Designing a nanobody against a Pontibacter STAS/SEC14 domain-containing protein

Target, a STAS/SEC14 domain-containing protein from Pontibacter: MVLSSTPYHHVEYYQPHNVIVSQWYGACSSEEYREALYTFLNFVRSNNVPYAISDRRMLPSISLEDLEWTLDEYLEDFCKLPLKRYAFINSFDPVAEKQIQQLIEREKQLPFPFKIKVFQDLTSAYRWVLEEDEV

Starting nanobody, numbered sequentially along the chain: EVQLVESGGGLVQPGRSLTLSCAASGFTVSGVFMGWYRQAPGKQRELVAAIFREYTIYADSVKGRFTISRDNAKNSIYLQMNSLRPEDTALYYCAAEVELPLFDPYWGQGTQVTVSS

Here is the predicted structure of the unmutated complex.
């Protein structure tokens, strides 16, 4: 089920597996970037979604202002989501990859109720988010 | 049935150009994450370039020399390789992420590019 689709961002819900996949394609404005993050957040919260993948392979670096906003404001709401597992897929852009590392480091400083891991491909991320928790 | 067929590889001298083609069947290339990967003997397969919708990205080693493109009418993607170097020698693969729930890419058989004097 496609939840959102723009020239720069695609969000799809795979209901049989209860996974939201957020995929990014190219640069967008600050308003578009921030709106896309809250679109994802609202879907997860409203549907009590347990598993999410953020595919950032095609996402270039964001502005310093948007990075600071993400770190200082967005992550406070993100850490309250009802997720069990959230996977990042690293950007192919080296500057954006460093920005993802900054996000991961800040997330370690917050009281997250869910697991976060970084991957290089969709296959590995998908397998991990769907792993059984009972063991 | 999904198939990817690469062509256009060959032996070329350093500084020359080559165009690789990947003809797709069993799916429409528009709206599909596709890429070119390469593998030199004894090395791991690495991304060269990727295209999805209107966005492209390149490995640092090929930026400014290589261009990925898509032709929806021919259901194909291409890799224009300019200013070829001996280190570009590799088997080049086309890949497509056709079915998102499975997340397993389809791969072509590869086309060899050899750059030498």
């Amino acid at each position: 089920m496609v939840l959102s689709s723009t020239p720069y961002h695609h969000v799809e819900y795979y209901q049989p597996h209860n996974v939201i996949v957020s995929q990014w394609y190219g640069a967008c404005s600050s308003e578009e970037y921030r709106e896309a993050l809250y679109t994802f957040l609202n879907f997860v919260r409203s549907n009590n979604v347990p598993y999410a993948i953020s595919d950032r392979r095609m996402l270039p670096s964001i502005s310093l202002e948007d990075l600071e906003w993400t770190l200082d404001e967005y992550l406070e709401d993100f850490c309250k989501l009802p997720l069990k597992r959230y996977a990042f897929i690293n950007s192919f852009d080296p500057v954006a990859e460093k920005q993802i590392q900054q996000l991961i480091e800040r997330e370690k400083q917050l009281p997250f109720p869910f697991k976060i891991k970084v991957f290089q491909d969709l296959t590995s991320a998908y397998r991990w988010v769907l792993e059984e928790d009972e063991v | 049935e999904v198939q990817l067929v690469e062509s256009g590889g060959g032996l070329v001298q350093p500084g020359r150009s080559l165009t690789l083609s990947c003809a797709a069947s069993g799916f429409t290339v528009s709206g599909v994450f596709m890429g070119w990967y390469r593998q030199a003997p004894g090395k791991q397969r690495e991304l060269v370039a990727a295209i999805f919708r209107e966005y492209t990205i390149y490995a640092d080693s090929v930026k400014g020399r290589f261009t990925i493109s898509r032709d929806n009418a021919k259901n194909s993607i291409y890799l224009q390789m300019n200013s070829l170097r001996p280190e570009d020698t590799a088997l080049y693969y086309c890949a497509a992420e056709v079915e998102l729930p499975l997340f397993d890419p389809y791969w072509g058989q590869g086309t060899q590019v050899t750059v030498s004097s």

All structures and binding effects here are computed predictions, and experiments might show something different.

1. Q: What does L100K, in the binder's CDR3 loop, do?
A: Predicted affinity holds steady, and the starting design remains the current lead. The leucine only grazes target Y14 and Q23. Lysine rests against Y14, while binder F33 loses contact with target F92. Both side chains have a stretch of hydrocarbon, which may be all this lightly engaged position needs.

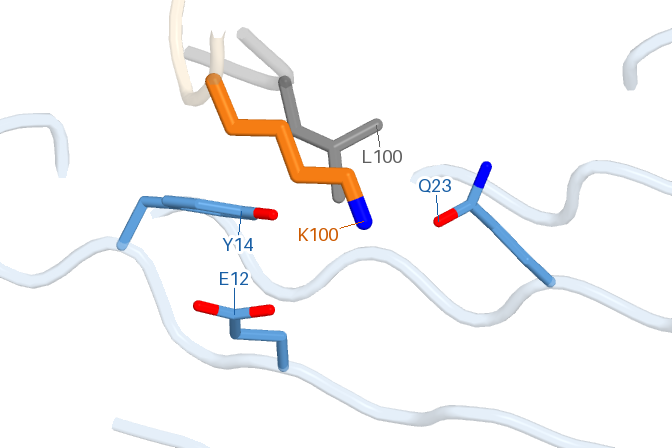
L100K near target E12, Y14 and Q23, with the old side chain in gray, the new one in orange and target residues in blue. In every panel, a dashed line is a polar contact in that particular model; the text counts only contacts that most of the models share.

2. Q: How do D104H and P105L, neighbors in CDR3, fare together?
A: Predicted affinity rises sharply, and this variant becomes the current lead. Where proline only brushes target T123, L105 lies against target D121 and makes a backbone hydrogen bond to T123. Position 104 stays marginal. Binder E97 gains a hydrogen bond to the backbone of target L122, although it also nears the like charge of D121, and binder F52 reaches target Q23. Binder P101 loses its contact with target Y14, and binder F103 its backbone bond to T123. Replacing a rigid proline and removing an acid may help the loop settle beside D121, but neither change is tested alone.

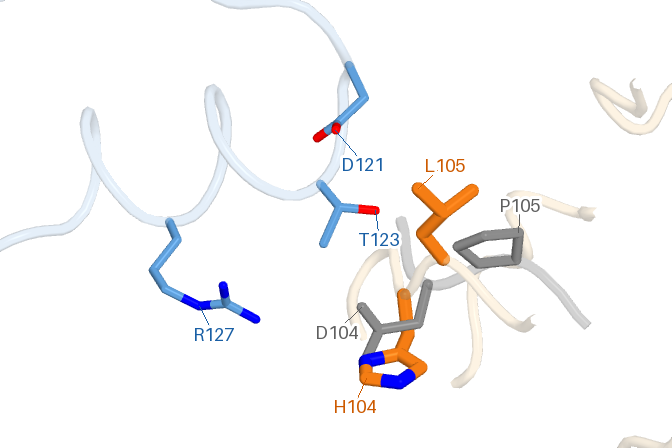
D104H and P105L with target D121, T123 and R127.

3. Q: What happens with A50L in CDR2 and F103V in CDR3?
A: Predicted affinity falls steeply, and no reliable bound structure emerges. In the current lead, binder A50 touches target F92, and binder F103 lies against target L122 and Y126. Leucine may crowd the first site, or valine may be too short for the second.

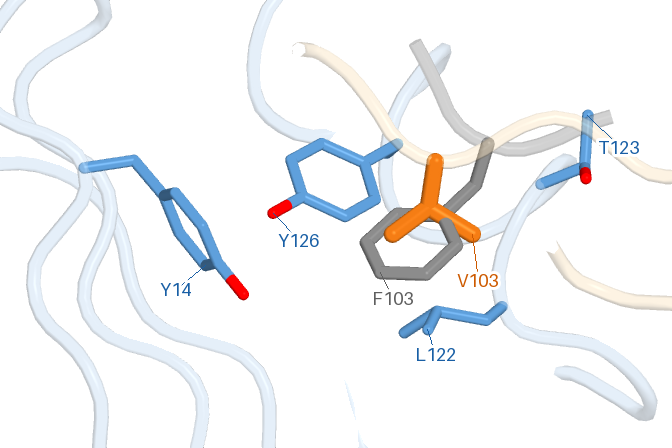
F103V with target Y14, L122, T123 and Y126.

4. Q: What about two tyrosines, F33Y in CDR1 and A50Y in CDR2?
A: There is a large fall in predicted affinity, and the binder's placement becomes uncertain. In the current lead, both positions touch target F92, and F33 also meets target R57 and M58. An added hydroxyl and a much larger neighbor may not fit this shared, largely nonpolar patch.

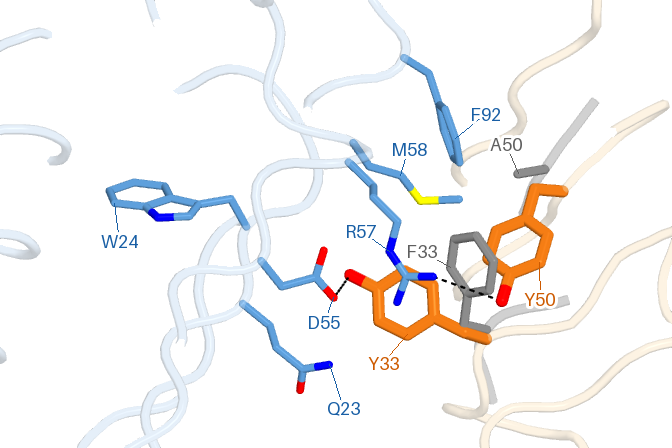
F33Y and A50Y with target residues including R57, M58 and F92.

5. Q: What is the effect of R53M in CDR2 with E97K in CDR3?
A: Predicted affinity falls sharply, with no dependable model of the complex. In the current lead, binder R53 rests on target Y25, while binder E97 forms a salt bridge with target R57 and hydrogen bonds to target L122 and T123. Lysine cannot accept those bonds and would put a positive charge beside R57, making it the likelier cause.

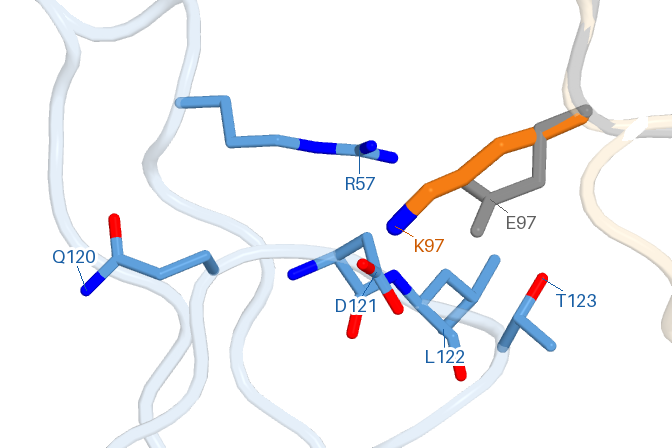
E97K laid onto the current lead's pose, with target R57, D121, L122 and T123.

6. Q: How does the binder respond to F52Y in CDR2 and L102Y in CDR3?
A: Predicted affinity is about the same, so neither change is kept. Y52 retains the phenylalanine's contacts with target Q23, Y25 and M58 and adds a hydrogen bond to Q23. Position 102 trades contact with target Y126 for packing and a hydrogen bond at target H17. The new bonds may only repay the cost of taking polar groups out of water.

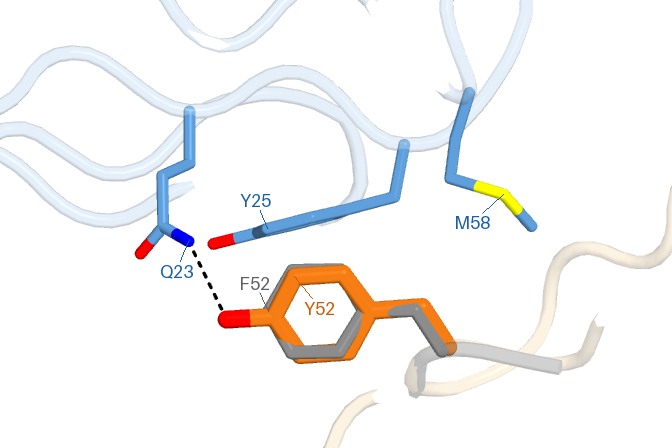
F52Y with target Q23, Y25 and M58.

7. Q: What follows from R53G in CDR2 and L105I in CDR3?
A: The variant falls far below the current lead in predicted affinity and cannot be placed with confidence. Glycine removes the side chain that meets target Y25 and makes the backbone more flexible. Isoleucine branches closer to the backbone than leucine, which could disturb the fit against target D121 and T123. Either change could be responsible.

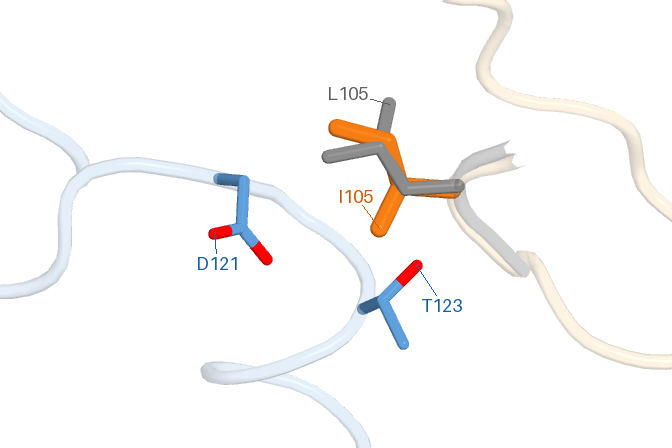
L105I beside target D121 and T123.

8. Q: What do R53Y in CDR2 and F103E in CDR3 do?
A: Predicted affinity falls a long way. Y53 still touches target Y25, but E103 keeps only target L122 and loses target Y126. Binder E97 also loses its hydrogen bonds to target T123, and new contacts from binder P101 to target Y14 and Y126 do not compensate. A carboxylate is probably a poor substitute for a ring on this hydrophobic surface.

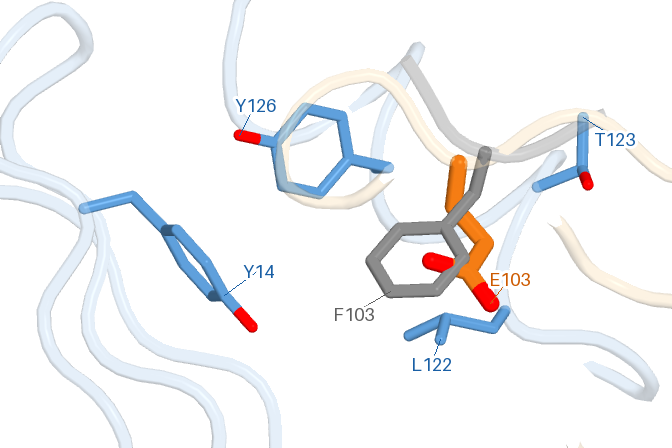
F103E with target Y14, L122, T123 and Y126.

9. Q: What if the same positions take leucine, as R53L and F103L?
A: The fall in predicted affinity is large, and no trustworthy pose is found. Leucine keeps position 103 nonpolar, so the surface at target L122 and Y126 may need the reach and flat shape of phenylalanine. The simultaneous change beside target Y25 leaves that unproven.

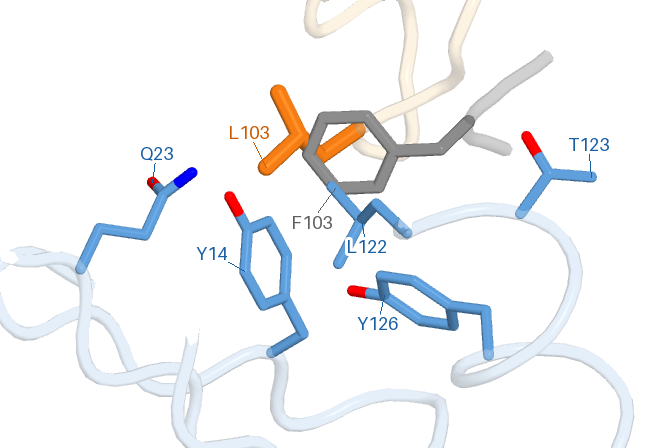
F103L with target Y14, Q23, L122, T123 and Y126.

10. Q: How does F33L in CDR1 fare alongside L105E in CDR3?
A: Predicted affinity falls heavily. L33 still meets target R57 and M58 but no longer reaches target F92. E105 preserves the leucine's contacts, yet sets a negative charge next to target D121, and binder E97 loses its hydrogen bonds to target T123. Lost aromatic packing and charge repulsion may both contribute.

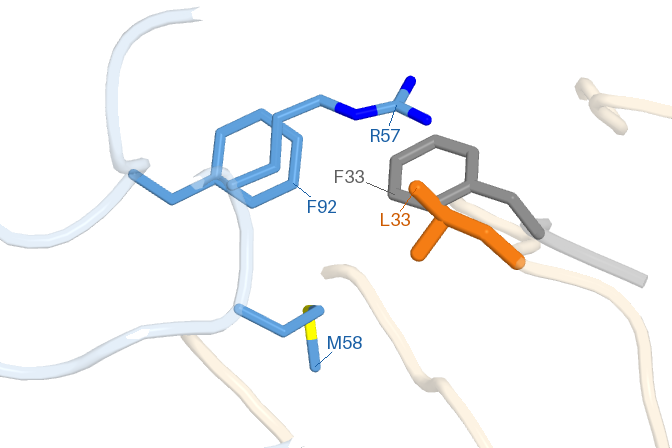
F33L with target R57, M58 and F92.

11. Q: What does the CDR2 change R53M do alone?
A: Predicted affinity is essentially unchanged, and the current lead stays. Methionine lies against target Y25 as arginine does, so the positive charge seems dispensable. This points to E97K as the damaging change in variant 5.

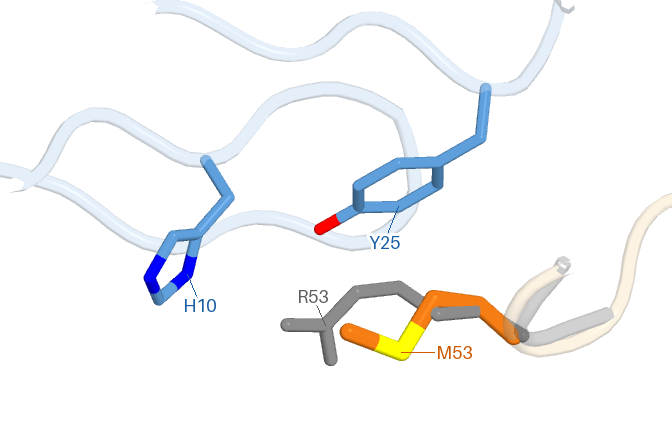
R53M beside target H10 and Y25.

12. Q: What comes of E97H and F103Y, both in CDR3?
A: Predicted affinity falls steeply, and the bound arrangement is left in doubt. Histidine lacks the negative charge that pairs with target R57, while tyrosine brings a hydroxyl toward target L122 and Y126. Losing the glutamate could be enough, so this says little about tyrosine at 103.

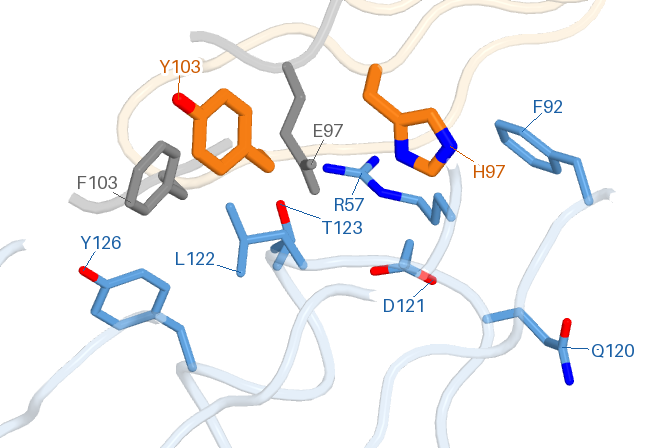
E97H and F103Y with target residues including R57, L122, T123 and Y126.

13. Q: What happens with F52S in CDR2 and L102E in CDR3?
A: Predicted affinity rises, and both changes pass into the current lead. Serine keeps contact with target Y25 and M58 but gives up target Q23. E102 leaves target Y126 and finds no lasting partner. Binder R53 gains a hydrogen bond to the backbone of target T6 and binder F103 gains contact with target T123, while binder F33 loses target M58. The contacts do not clearly explain the gain, though a smaller residue at 52 may let neighbors settle, and glutamate suits a position facing water.

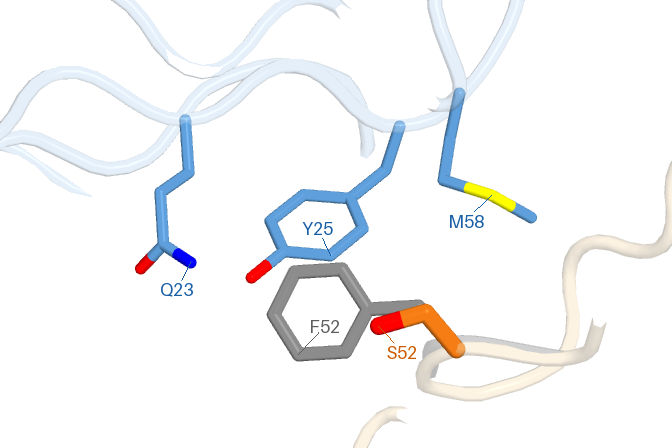
F52S with target Q23, Y25 and M58.

14. Q: What is the effect of Y55A in the binder's CDR2?
A: This single change brings a rise in predicted affinity and joins the current lead. Alanine still touches target Y25 and M58, losing only target G26. Binder F33 and A50 now both reach M58, and binder E99 forms a hydrogen bond to target Y14. Removing the bulky ring appears to let the rest of the binder sit more snugly.

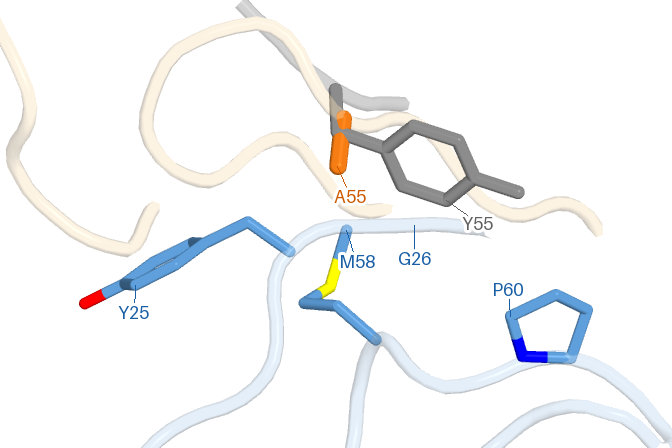
Y55A with target Y25, G26, M58 and P60.

15. Q: How do F103N and H104T in CDR3 fare?
A: Predicted affinity falls sharply. F103 spans target Y14, L122, T123 and Y126, whereas asparagine packs against L122 alone and makes a backbone hydrogen bond to T123. T104 loses the backbone bond that H104 makes to T123 in the current lead. Hydrogen bonds from binder E97 to T123 and binder E99 to Y14 also go. The missing ring is a plausible cause, though it is not isolated.

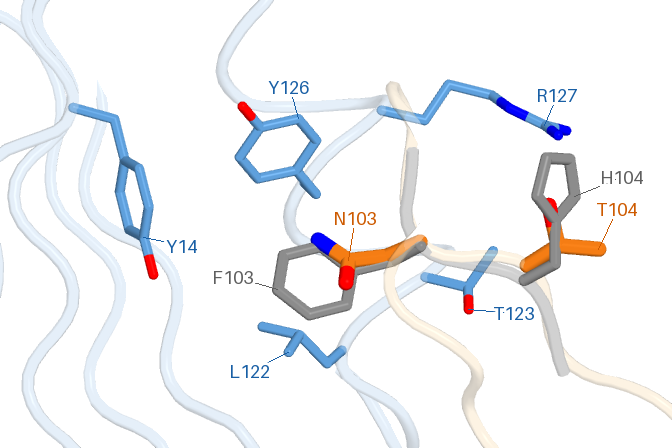
F103N and H104T with target Y14, L122, T123, Y126 and R127.

16. Q: What about S52F in CDR2 with H104P in CDR3?
A: A large fall in predicted affinity follows. F52 regains target Q23, but proline, which has no backbone NH, loses the hydrogen bond to target T123. Binder E97 loses its bonds to T123 too, and binder E99 nears the like charge of target E12. Binder F103 swaps packing on T123 for a backbone bond, and binder E102 touches target Y126. Since earlier leads carry F52, disruption of CDR3 by proline seems the larger factor.

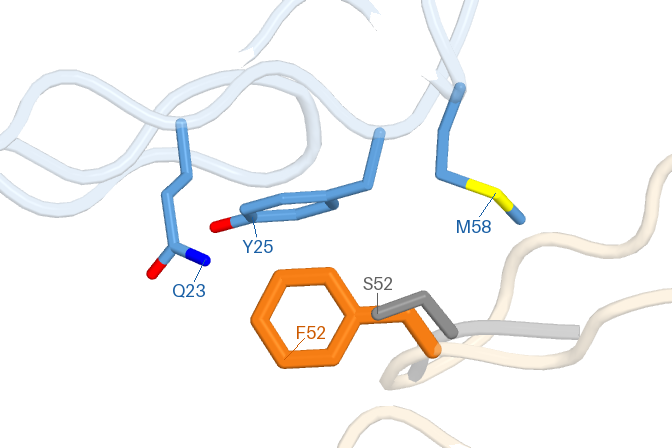
S52F with target Q23, Y25 and M58.

17. Q: What do R53N in CDR2 and E97Y in CDR3 do together?
A: Predicted affinity falls far, and the binder has no well-defined position on the target. In the current lead, R53 hydrogen bonds to target H10 and rests on target Y25, which the shorter asparagine may not reach. Tyrosine at 97 cannot form the salt bridge with target R57 and may be too bulky beside target L122 and T123.

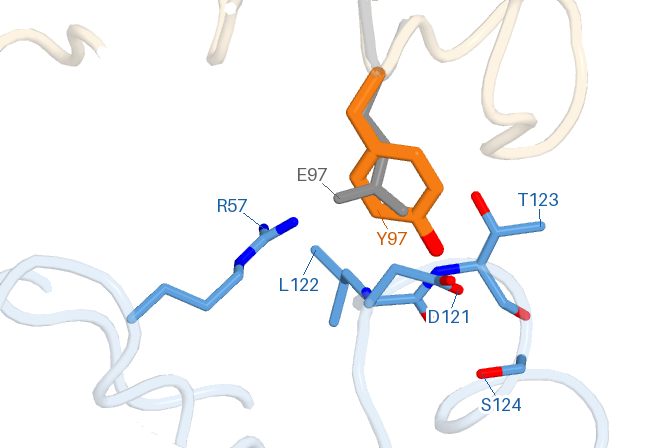
E97Y laid onto the current lead's pose, with target R57, D121, L122 and T123.

18. Q: How does the binder respond to F33D in CDR1 and L105N in CDR3?
A: Predicted affinity falls, and the current lead stands. D33 gains a salt bridge with target R57, but sits near the negative target D55 and gives up the ring's packing against target R57, M58 and F92. N105 hydrogen bonds to target D121 and T123 in place of the leucine's contacts. Binder I57 loses target D93, and binder E99 and F103 lose interactions with target Y14. The new polar bonds apparently do not repay the lost packing.

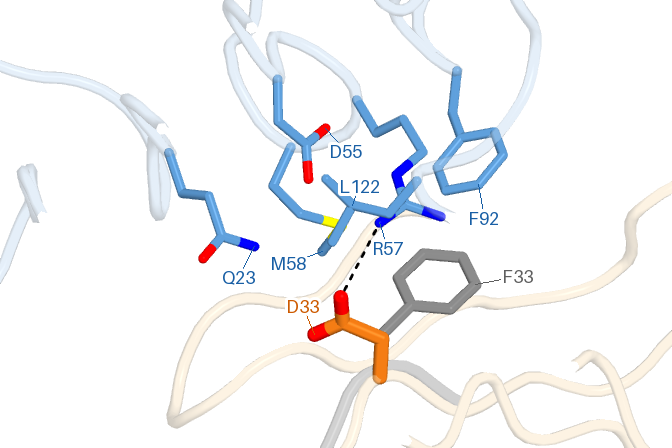
F33D with target residues including D55, R57, M58 and F92.

The best design overall is variant 14, which carries F52S, Y55A, L102E, D104H and P105L. Its predicted affinity is far above that of the starting design, and its interface is modelled with confidence.

Final sequence: EVQLVESGGGLVQPGRSLTLSCAASGFTVSGVFMGWYRQAPGKQRELVAAISREATIYADSVKGRFTISRDNAKNSIYLQMNSLRPEDTALYYCAAEVELPEFHLYWGQGTQVTVSS

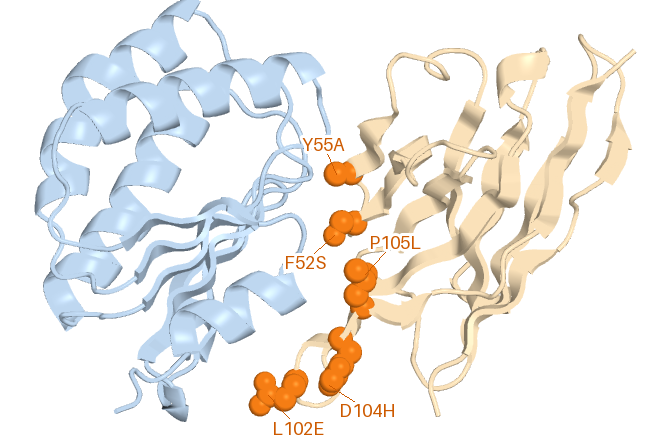
The whole final complex, with the target in pale blue, the binder in pale orange and the side chains that differ from the start as orange spheres.

The predictions favor a binder with a charged anchor flanked by hydrophobic packing. Binder E97 pairs with target R57 and hydrogen bonds to target L122 and T123. Binder F33 covers target R57, M58 and F92, with binder L47, A50 and I57 also gathered around F92, while binder F103 covers target Y14, L122, T123 and Y126. Every variant that replaces E97, F33 or F103 has lower predicted affinity, although each includes a second change, and the evidence is clearest for E97. Binder H104 and L105, favored as a pair, add backbone hydrogen bonds to target T123.

Near target Y25 and M58, the predictions favor small side chains: alanine at binder position 55 and, less certainly, serine at 52, which arrives together with glutamate at 102. Binder positions 100 and 102 accept some variety, and 53 accepts methionine. The changes to avoid appear to be a positive or aromatic residue at 97, bulk at 50, loss of the ring at 33 or 103, proline at 104 and an acid at 105 beside target D121. Extra hydrogen bonds or salt bridges do not by themselves ensure higher predicted affinity, especially when they cost nonpolar packing.